Engineer: The target is a polyketide cyclase from Radiobacillus deserti.

Target sequence: MLIRRPVEEVFDAFVNPEITTKFWFTKSSGTLAKGKVIRWEWKMNGVWDKIFVRDLEVNRRIVIEFSDRTFMEWTFLEKPENHTFVRIEHYGFDSYNVASVNRAMDSMGNLTAVLCGLKALLEHHIRLYFIEDQNPDILVQQ

Starting binder: KKKSLRVEIDDADNDDPNIISLKTKLYDEDDNTLATAERTLDLETGEGKYVANFDGKTYKFFFFFKKK

In silico complex, binder last:
């Protein structure tokens, strides 16, 4: 996804929980650093995870290991006009396990929400708040 | 050889500055696409859509969001 902001700003948004909590998780135990265990919390759901920062290359790359043994890799590419292209891959889901397939499907939605929220935050200075209202989402059976 | 699935973001093209959209794909170990999804937000209307396709089934979410 292209984000029309400098790579330093886009990278910092993922590393610095003062920014990340505006578009992703609601609480973090600290700034990301290679070799650290960090706790992330989603207060709206009461969900939390401990993640391990396996790699961090400033303005270039982050690799996170989740407690379910899956990995997320973020890459940040400098583009003309001081823009940033962000790539994300979430991998290591067991292909022979239905629960893992369901988690991979959930990750598809979560990544779109996170990155769309980031683009709104950095390019438009808008925090997005999703509303349960008179027009609820409809899920067709899996 | 360990077999695993992976999710990767995939760009969604649009020319409207008020529209934010992003696709994702789920791949198997042989790089076959098992599922696709797209989220689209209209920053002007506060309306959003999420559509996913898996195993011949379509999953659709329509939602509203507020801006601050």
């Amino acid at each position: 996804m292209l984000i029309r902001r400098p790579v330093e700003e886009v990278f910092d948004a993922f590393v610095n929980p003062e920014i990340t909590t505006k578009f992703w998780f609601t609480k973090s135990s600290g700034t990301l650093a290679k070799g650290k265990v960090i706790r992330w919390e989603w207060k709206m759901n009461g969900v939390w995870d401990k993640i391990f920062v396996r790699d961090l290359e400033v303005n270039r790359r982050i690799v996170i290991e989740f407690s379910d043994r899956t990995f997320m890799e973020w890459t940040f590419l400098e583009k003309p006009e001081n823009h940033t292209f962000v790539r994300i891959e979430h991998y290591g889901f067991d292909s022979y396990n239905v629960a893992s397939v369901n988690r991979a499907m959930d990750s598809m939605g979560n990544l779109t929400a996170v990155l769309c929220g980031l683009k709104a935050l950095l390019e438009h200075h808008i925090r997005l708040y999703f509303i349960e209202d008179q027009n609820p989402d409809i899920l067709v059976q899996q | 050889k360990k077999k695993s699935l992976r999710v990767e973001i995939d760009d969604a093209d649009n020319d409207d500055p008020n529209i934010i959209s992003l696709k994702t794909k789920l791949y198997d170990e042989d790089d076959n696409t098992l599922a696709t999804a797209e989220r689209t937000l209209d920053l002007e209307t506060g309306e959003g859509k999420y559509v996913a396709n898996f195993d011949g089934k379509t999953y659709k979410f329509f939602f509203f969001f507020k801006k601050k």

Analyst: All structures here, and all verdicts on whether binding rises, falls or holds, are computed rather than measured.

Engineer: What happens when the binder takes Y50W, Y59I, F62I and K68L?

Analyst: The modelled interface deteriorates sharply. W50 reaches target M108 and T112 but loses the tyrosine's hydrogen bond to the G109 backbone. Neither isoleucine keeps hold of the target, and L68 drops a backbone bond with target R127. Any of these could contribute, and the starting binder remains the parent sequence.

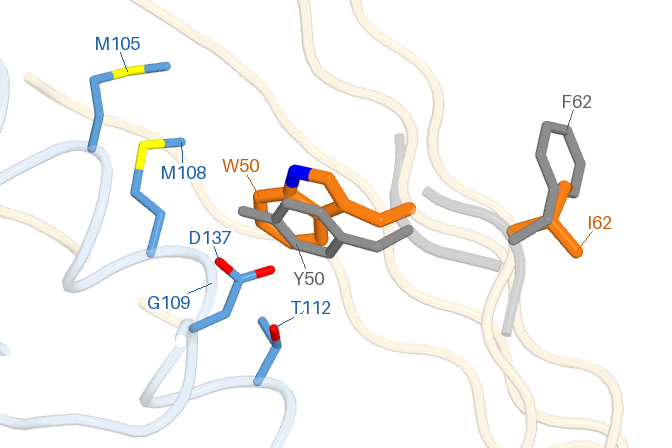
Y50W and F62I are shown with target M108, G109, T112 and D137, with old side chains gray, new ones orange and target residues blue. The close-ups each come from a single predicted structure, whose polar contacts are dashed; some don't hold up in repeat predictions, and the text doesn't count them.

Engineer: How about I9S in the binder's first strand and L22A in its second?

Analyst: The pair ranks higher and becomes the parent sequence. S9 gives up isoleucine's contacts with target R87, L111 and L115, but keeps its backbone pairing with I88 and adds a hydrogen bond to that backbone. A22 leaves target M1 while still meeting T112 and L115. Smaller side chains may fit better here, though their effects cannot be separated.

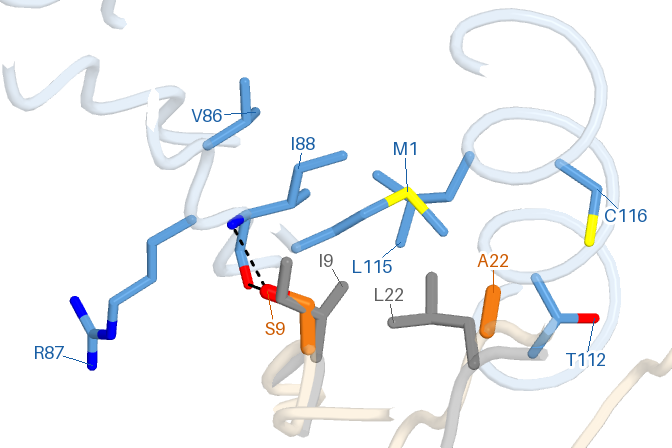
I9S and L22A appear with target M1, I88, T112 and L115.

Engineer: And L5A with V7L, both in the first strand?

Analyst: They are predicted to weaken binding. Backbone pairing survives, and L7 adds side-chain contact with target H90 and S107, but A5 is too short to reach target S95 and V101. Losing that cover may outweigh the gain.

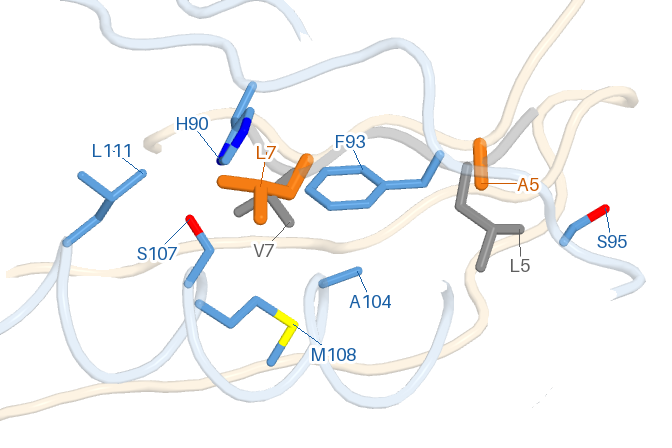
V7L and L5A are drawn with target H90, S95 and S107.

Engineer: What do E8R and F61K do?

Analyst: The ranking holds about level, so the parent sequence stays. Binder E8 forms a salt bridge with target R87 while sitting near the negative E89. Arginine reverses this, plausibly an even trade. F61 has no lasting contact, and K61 only grazes target E132, D133 and D137.

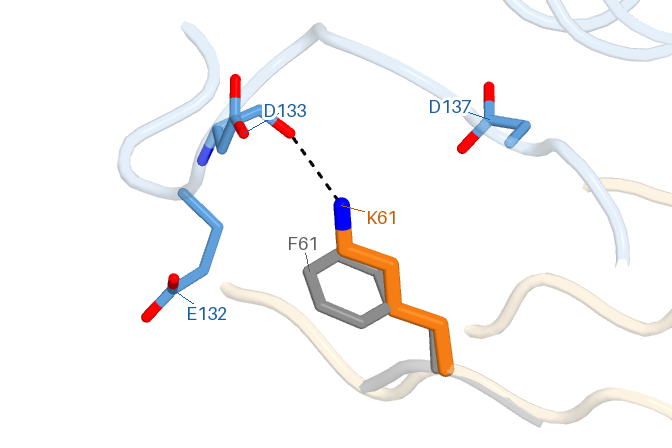
F61K is shown with target E132, D133 and D137.

Engineer: Suppose the round brings R39L, L41V, Y50M and F64L.

Analyst: That design ranks lower. In the binder's third strand, L39 still lies against target T112, A113 and C116 but lacks arginine's hydrogen bonds to G109 and T112. V41 adds target L128, while M50 and L64 keep their predecessors' partners. The lost bonds are one possible cause, but no change is isolated.

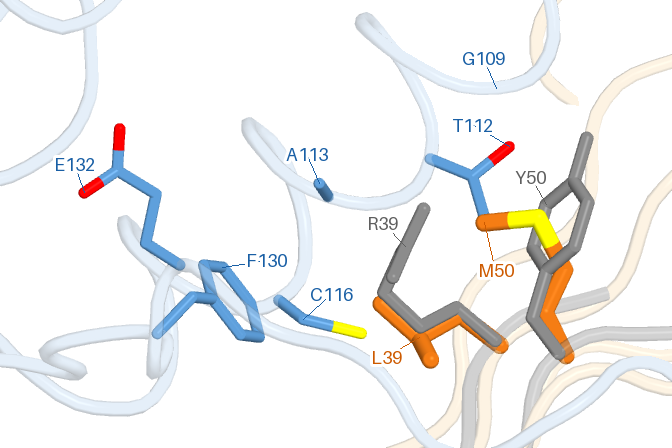
R39L and Y50M appear with target G109, T112, A113 and C116.

Engineer: What about T24L, L41V, F64P and K68H?

Analyst: The modelled interface deteriorates. L24 trades a hydrogen bond to the target's M108 backbone for contact with L111, and V41 adds target L128 and F130. P64 and H68 lose their backbone bonds with target I131 and R127. Proline has no amide hydrogen to donate, so disrupted strand pairing is a plausible explanation.

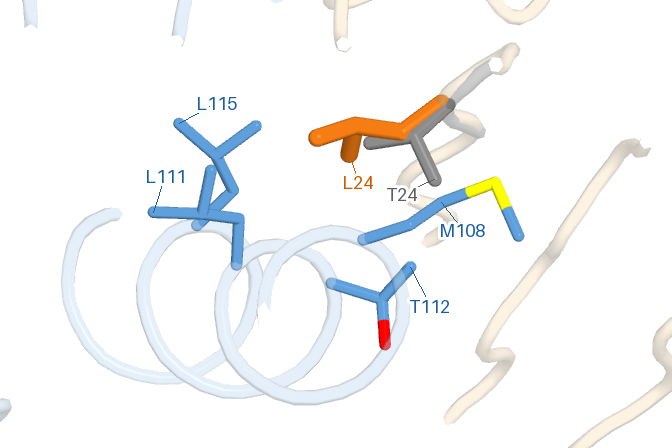
T24L is drawn with target M108, L111 and T112.

Engineer: How does the binder fare with K23L and K66E?

Analyst: Predicted binding is essentially unchanged, and neither is kept. Either residue at 23 only brushes target T112. E66 retains the backbone bond with target Y129 and the contact with I131, suggesting that charge matters little there.

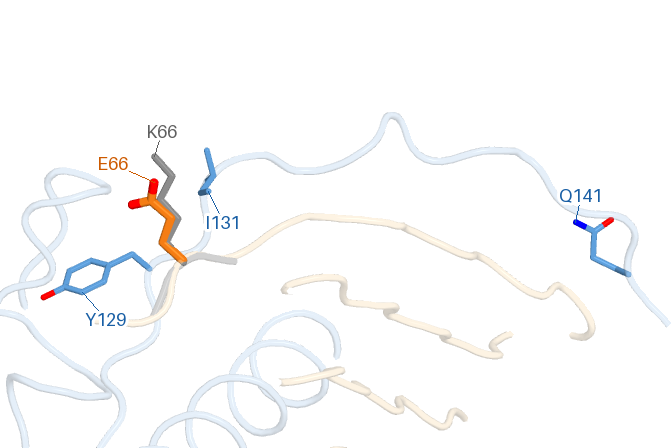
K66E is shown with target Y129, I131 and Q141.

Engineer: Take D11L, K23H, F61L and F63V together.

Analyst: They rank below the parent sequence. In a binder loop, L11 moves from target F85 to M1, I3, L115 and K119. H23 stays peripheral, L61 meets target P136, and V63 retains F130. Meanwhile binder S9 loses its extra hydrogen bond to target I88, so the new hydrophobic contacts may come at a neighbour's expense.

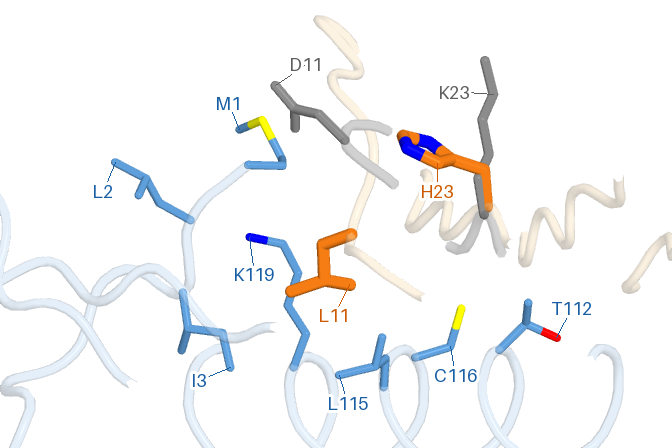
D11L and K23H appear with target M1, I3, T112, L115 and K119, with the old binder laid onto the new pose.

Engineer: What comes of L5F, A22G, A37L and L41F?

Analyst: The design ranks far lower, and its placement is too uncertain for contacts to be read. In the parent sequence these positions face target V101, L115, M108 and C116, respectively. Larger side chains might crowd those helical residues, and glycine might loosen the binder's strand, but both are guesses.

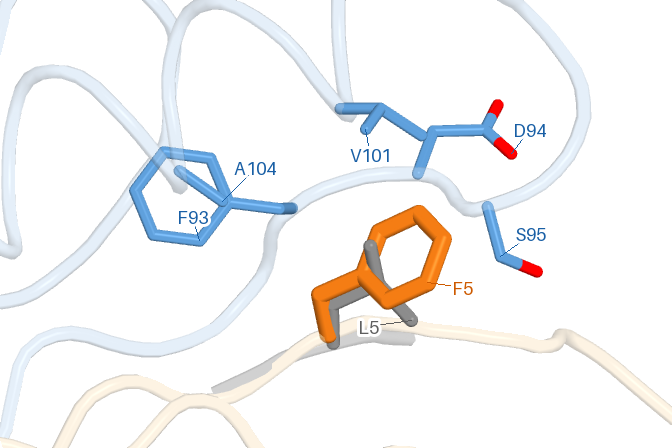
L5F is drawn with target F93, S95 and V101.

Engineer: And L5H with S9G?

Analyst: Binding is predicted to weaken. H5 keeps leucine's partners but puts a polar ring against target V101. G9 still pairs with target I88, yet loses serine's extra hydrogen bond and side-chain contact. Either could be costly.

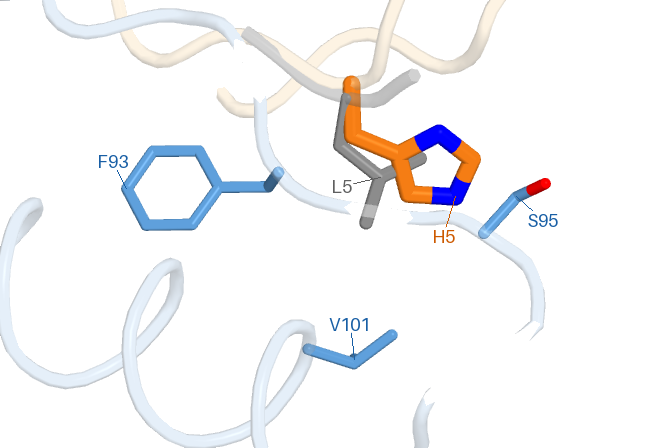
L5H is shown with target F93, S95 and V101.

Engineer: Where do V7E and L41M land?

Analyst: Lower than the parent sequence. E7 leaves target A104 and forms hydrogen bonds with S107 and the M108 backbone, while M41 extends from target C116 to L128 and F130. The new bonds may not repay the cost of burying a charge near target M108 and L111.

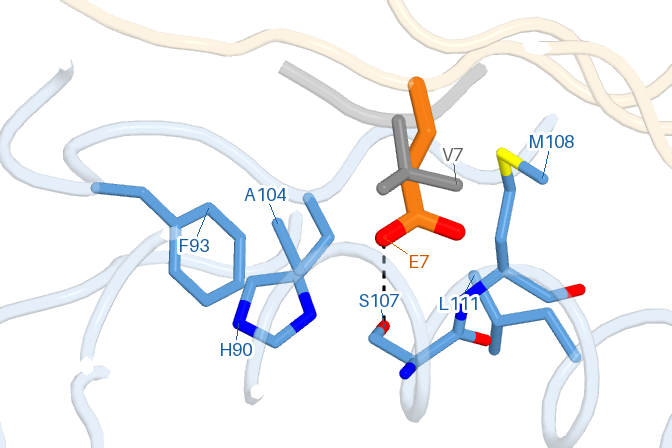
V7E appears with target A104, S107, M108 and L111.

Engineer: What follows from R6E, P17I, A35L and K67S?

Analyst: The modelled interface deteriorates severely, leaving no reliable binding position. Binder R6 has a salt bridge with target E89, which glutamate could turn into repulsion, and L35 might crowd target M105 and M108. The others replace a faint contact with target H124 and a firmer one with I126. The cause remains open.

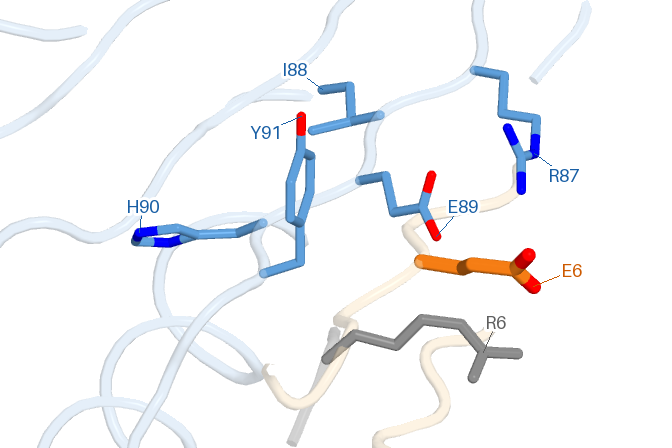
R6E is drawn with target E89 and Y91, with the variant laid onto the earlier design's pose.

Engineer: What if L5A is paired with V7T?

Analyst: That combination ranks lower. A5 loses target S95 and V101 along with the backbone bond to G92, while the more polar T7 exchanges target A104 for S107. Both designs containing L5A fall back, which suggests leucine is useful, although position 7 changes each time.

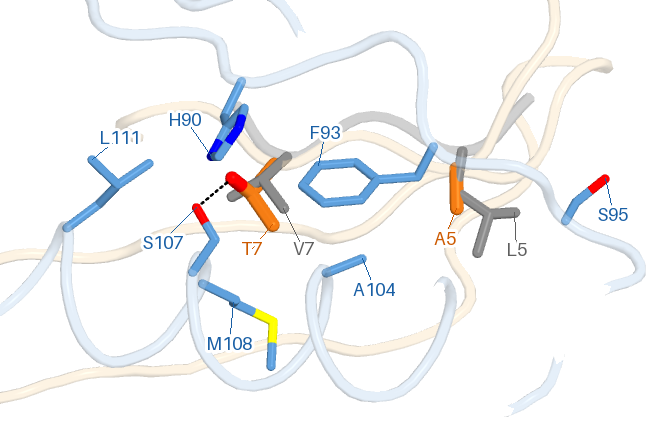
V7T and L5A are shown with target S95, A104, S107 and M108.

Engineer: How do R6W, V7Y, E8H and K68L compare?

Analyst: They rank about the same and are not carried forward. Y7 hydrogen-bonds to target H90 and S107 and reaches F93 and L111, so a large, uncharged side chain can fit. W6 and H8 give up salt bridges with target E89 and R87, though H8 hydrogen-bonds to R87. L68 keeps its backbone bond this time. Gains and losses may cancel.

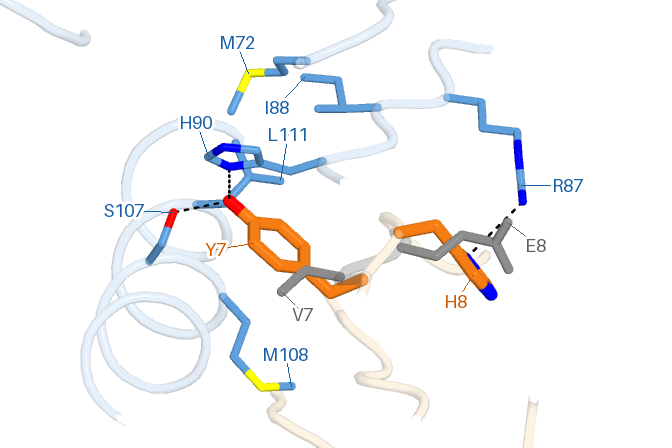
V7Y and E8H appear with target R87, H90, S107 and L111.

Engineer: And R39K with F61W?

Analyst: The modelled interface holds steady, and the parent sequence stays. K39 keeps contact with target T112, A113 and C116 without arginine's hydrogen bonds, while W61 merely skims target P136 and D137. Those bonds therefore look dispensable, making them a less likely reason for the earlier drop with R39L.

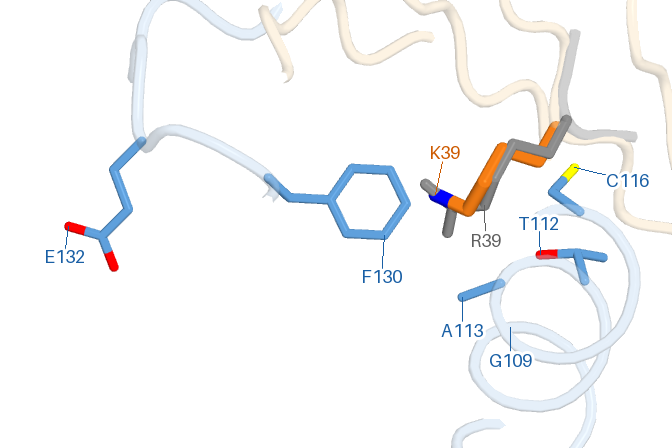
R39K is drawn with target G109, T112, A113 and C116.

Engineer: What is the effect of T24L and K67M?

Analyst: Predicted binding hardly moves, so neither is adopted. L24 loses target M108, hydrogen bond included, and gains L111. M67 rests against target I126 as lysine does. This hints that the earlier drop with T24L owes more to its accompanying changes.

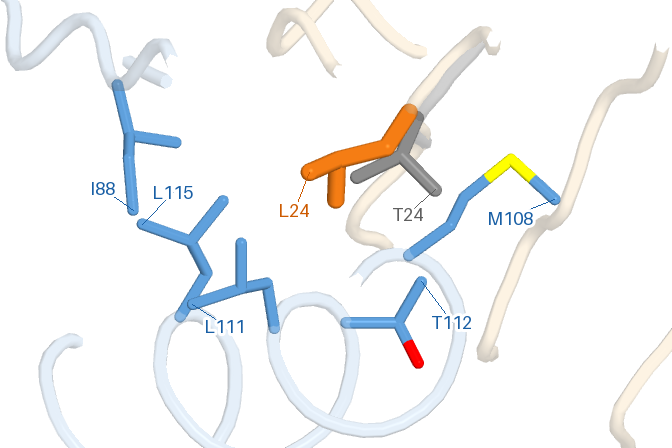
T24L is shown with target M108, L111 and T112.

Engineer: What about S4G, R39L, K67M and K68N?

Analyst: The modelled interface improves, and this becomes the parent sequence. L39 forgoes arginine's hydrogen bonds but adds target L139 to T112, A113 and C116, a largely nonpolar patch that plausibly suits leucine. G4 loses target G92 and grazes F93, while nearby binder K2 gains salt bridges with target E73 and E89. M67 and N68 preserve the old contacts, though binder F64 lets go of target I131. R39L also appears in a lower-ranked design, so it cannot take the credit alone.

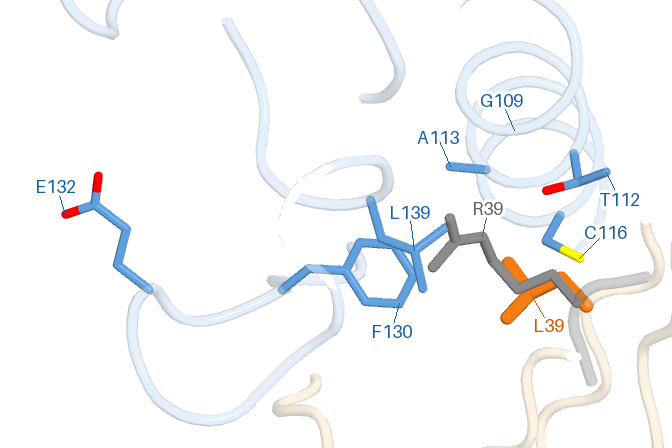
R39L appears with target T112, A113, C116 and L139.

Engineer: Which design is best overall?

Analyst: That one, carrying S4G, I9S, L22A, R39L, K67M and K68N. It ranks far above the start, with a confidently predicted interface.

Final binder: KKKGLRVESDDADNDDPNIISAKTKLYDEDDNTLATAELTLDLETGEGKYVANFDGKTYKFFFFFKMN

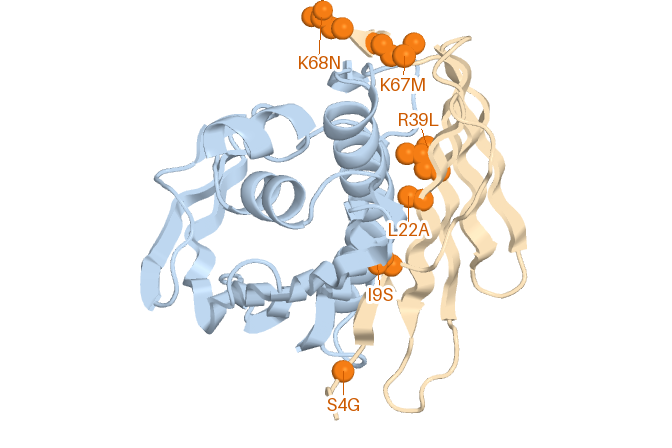
The whole final complex shows the target in pale blue, the binder in pale orange and the side chains that differ from the start as orange spheres.

Engineer: So what does this target want from a binder?

Analyst: The predictions favor backbone pairing along both edges of the binder's sheet. Binder positions 5, 7 and 9 pair with target G92 and F93, H90, and I88, while 66 and 68 pair with target Y129 and R127. On the first strand they favor leucine at 5, valine or perhaps tyrosine at 7, and serine at 9. Positive side chains at binder 2 and 6 complement the target's E73 and E89.

Between those edges, the favored surface is mostly nonpolar. Small binder residues A22, T24, A35 and A37 fit against the target helix running through M105, M108, T112 and L115. Binder I20, L39 and L41 cover target C116, while Y50, F63 and F65 meet the stretch from target L128 to L139. Binder positions 8, 23, 61 and 66 appear more tolerant.

The predictions argue against shrinking L5 or making it polar, negative charge at 6 or 7, proline at 64, and adding bulk at 35, 37 or 41. Each warning comes from combined changes, so each is tentative.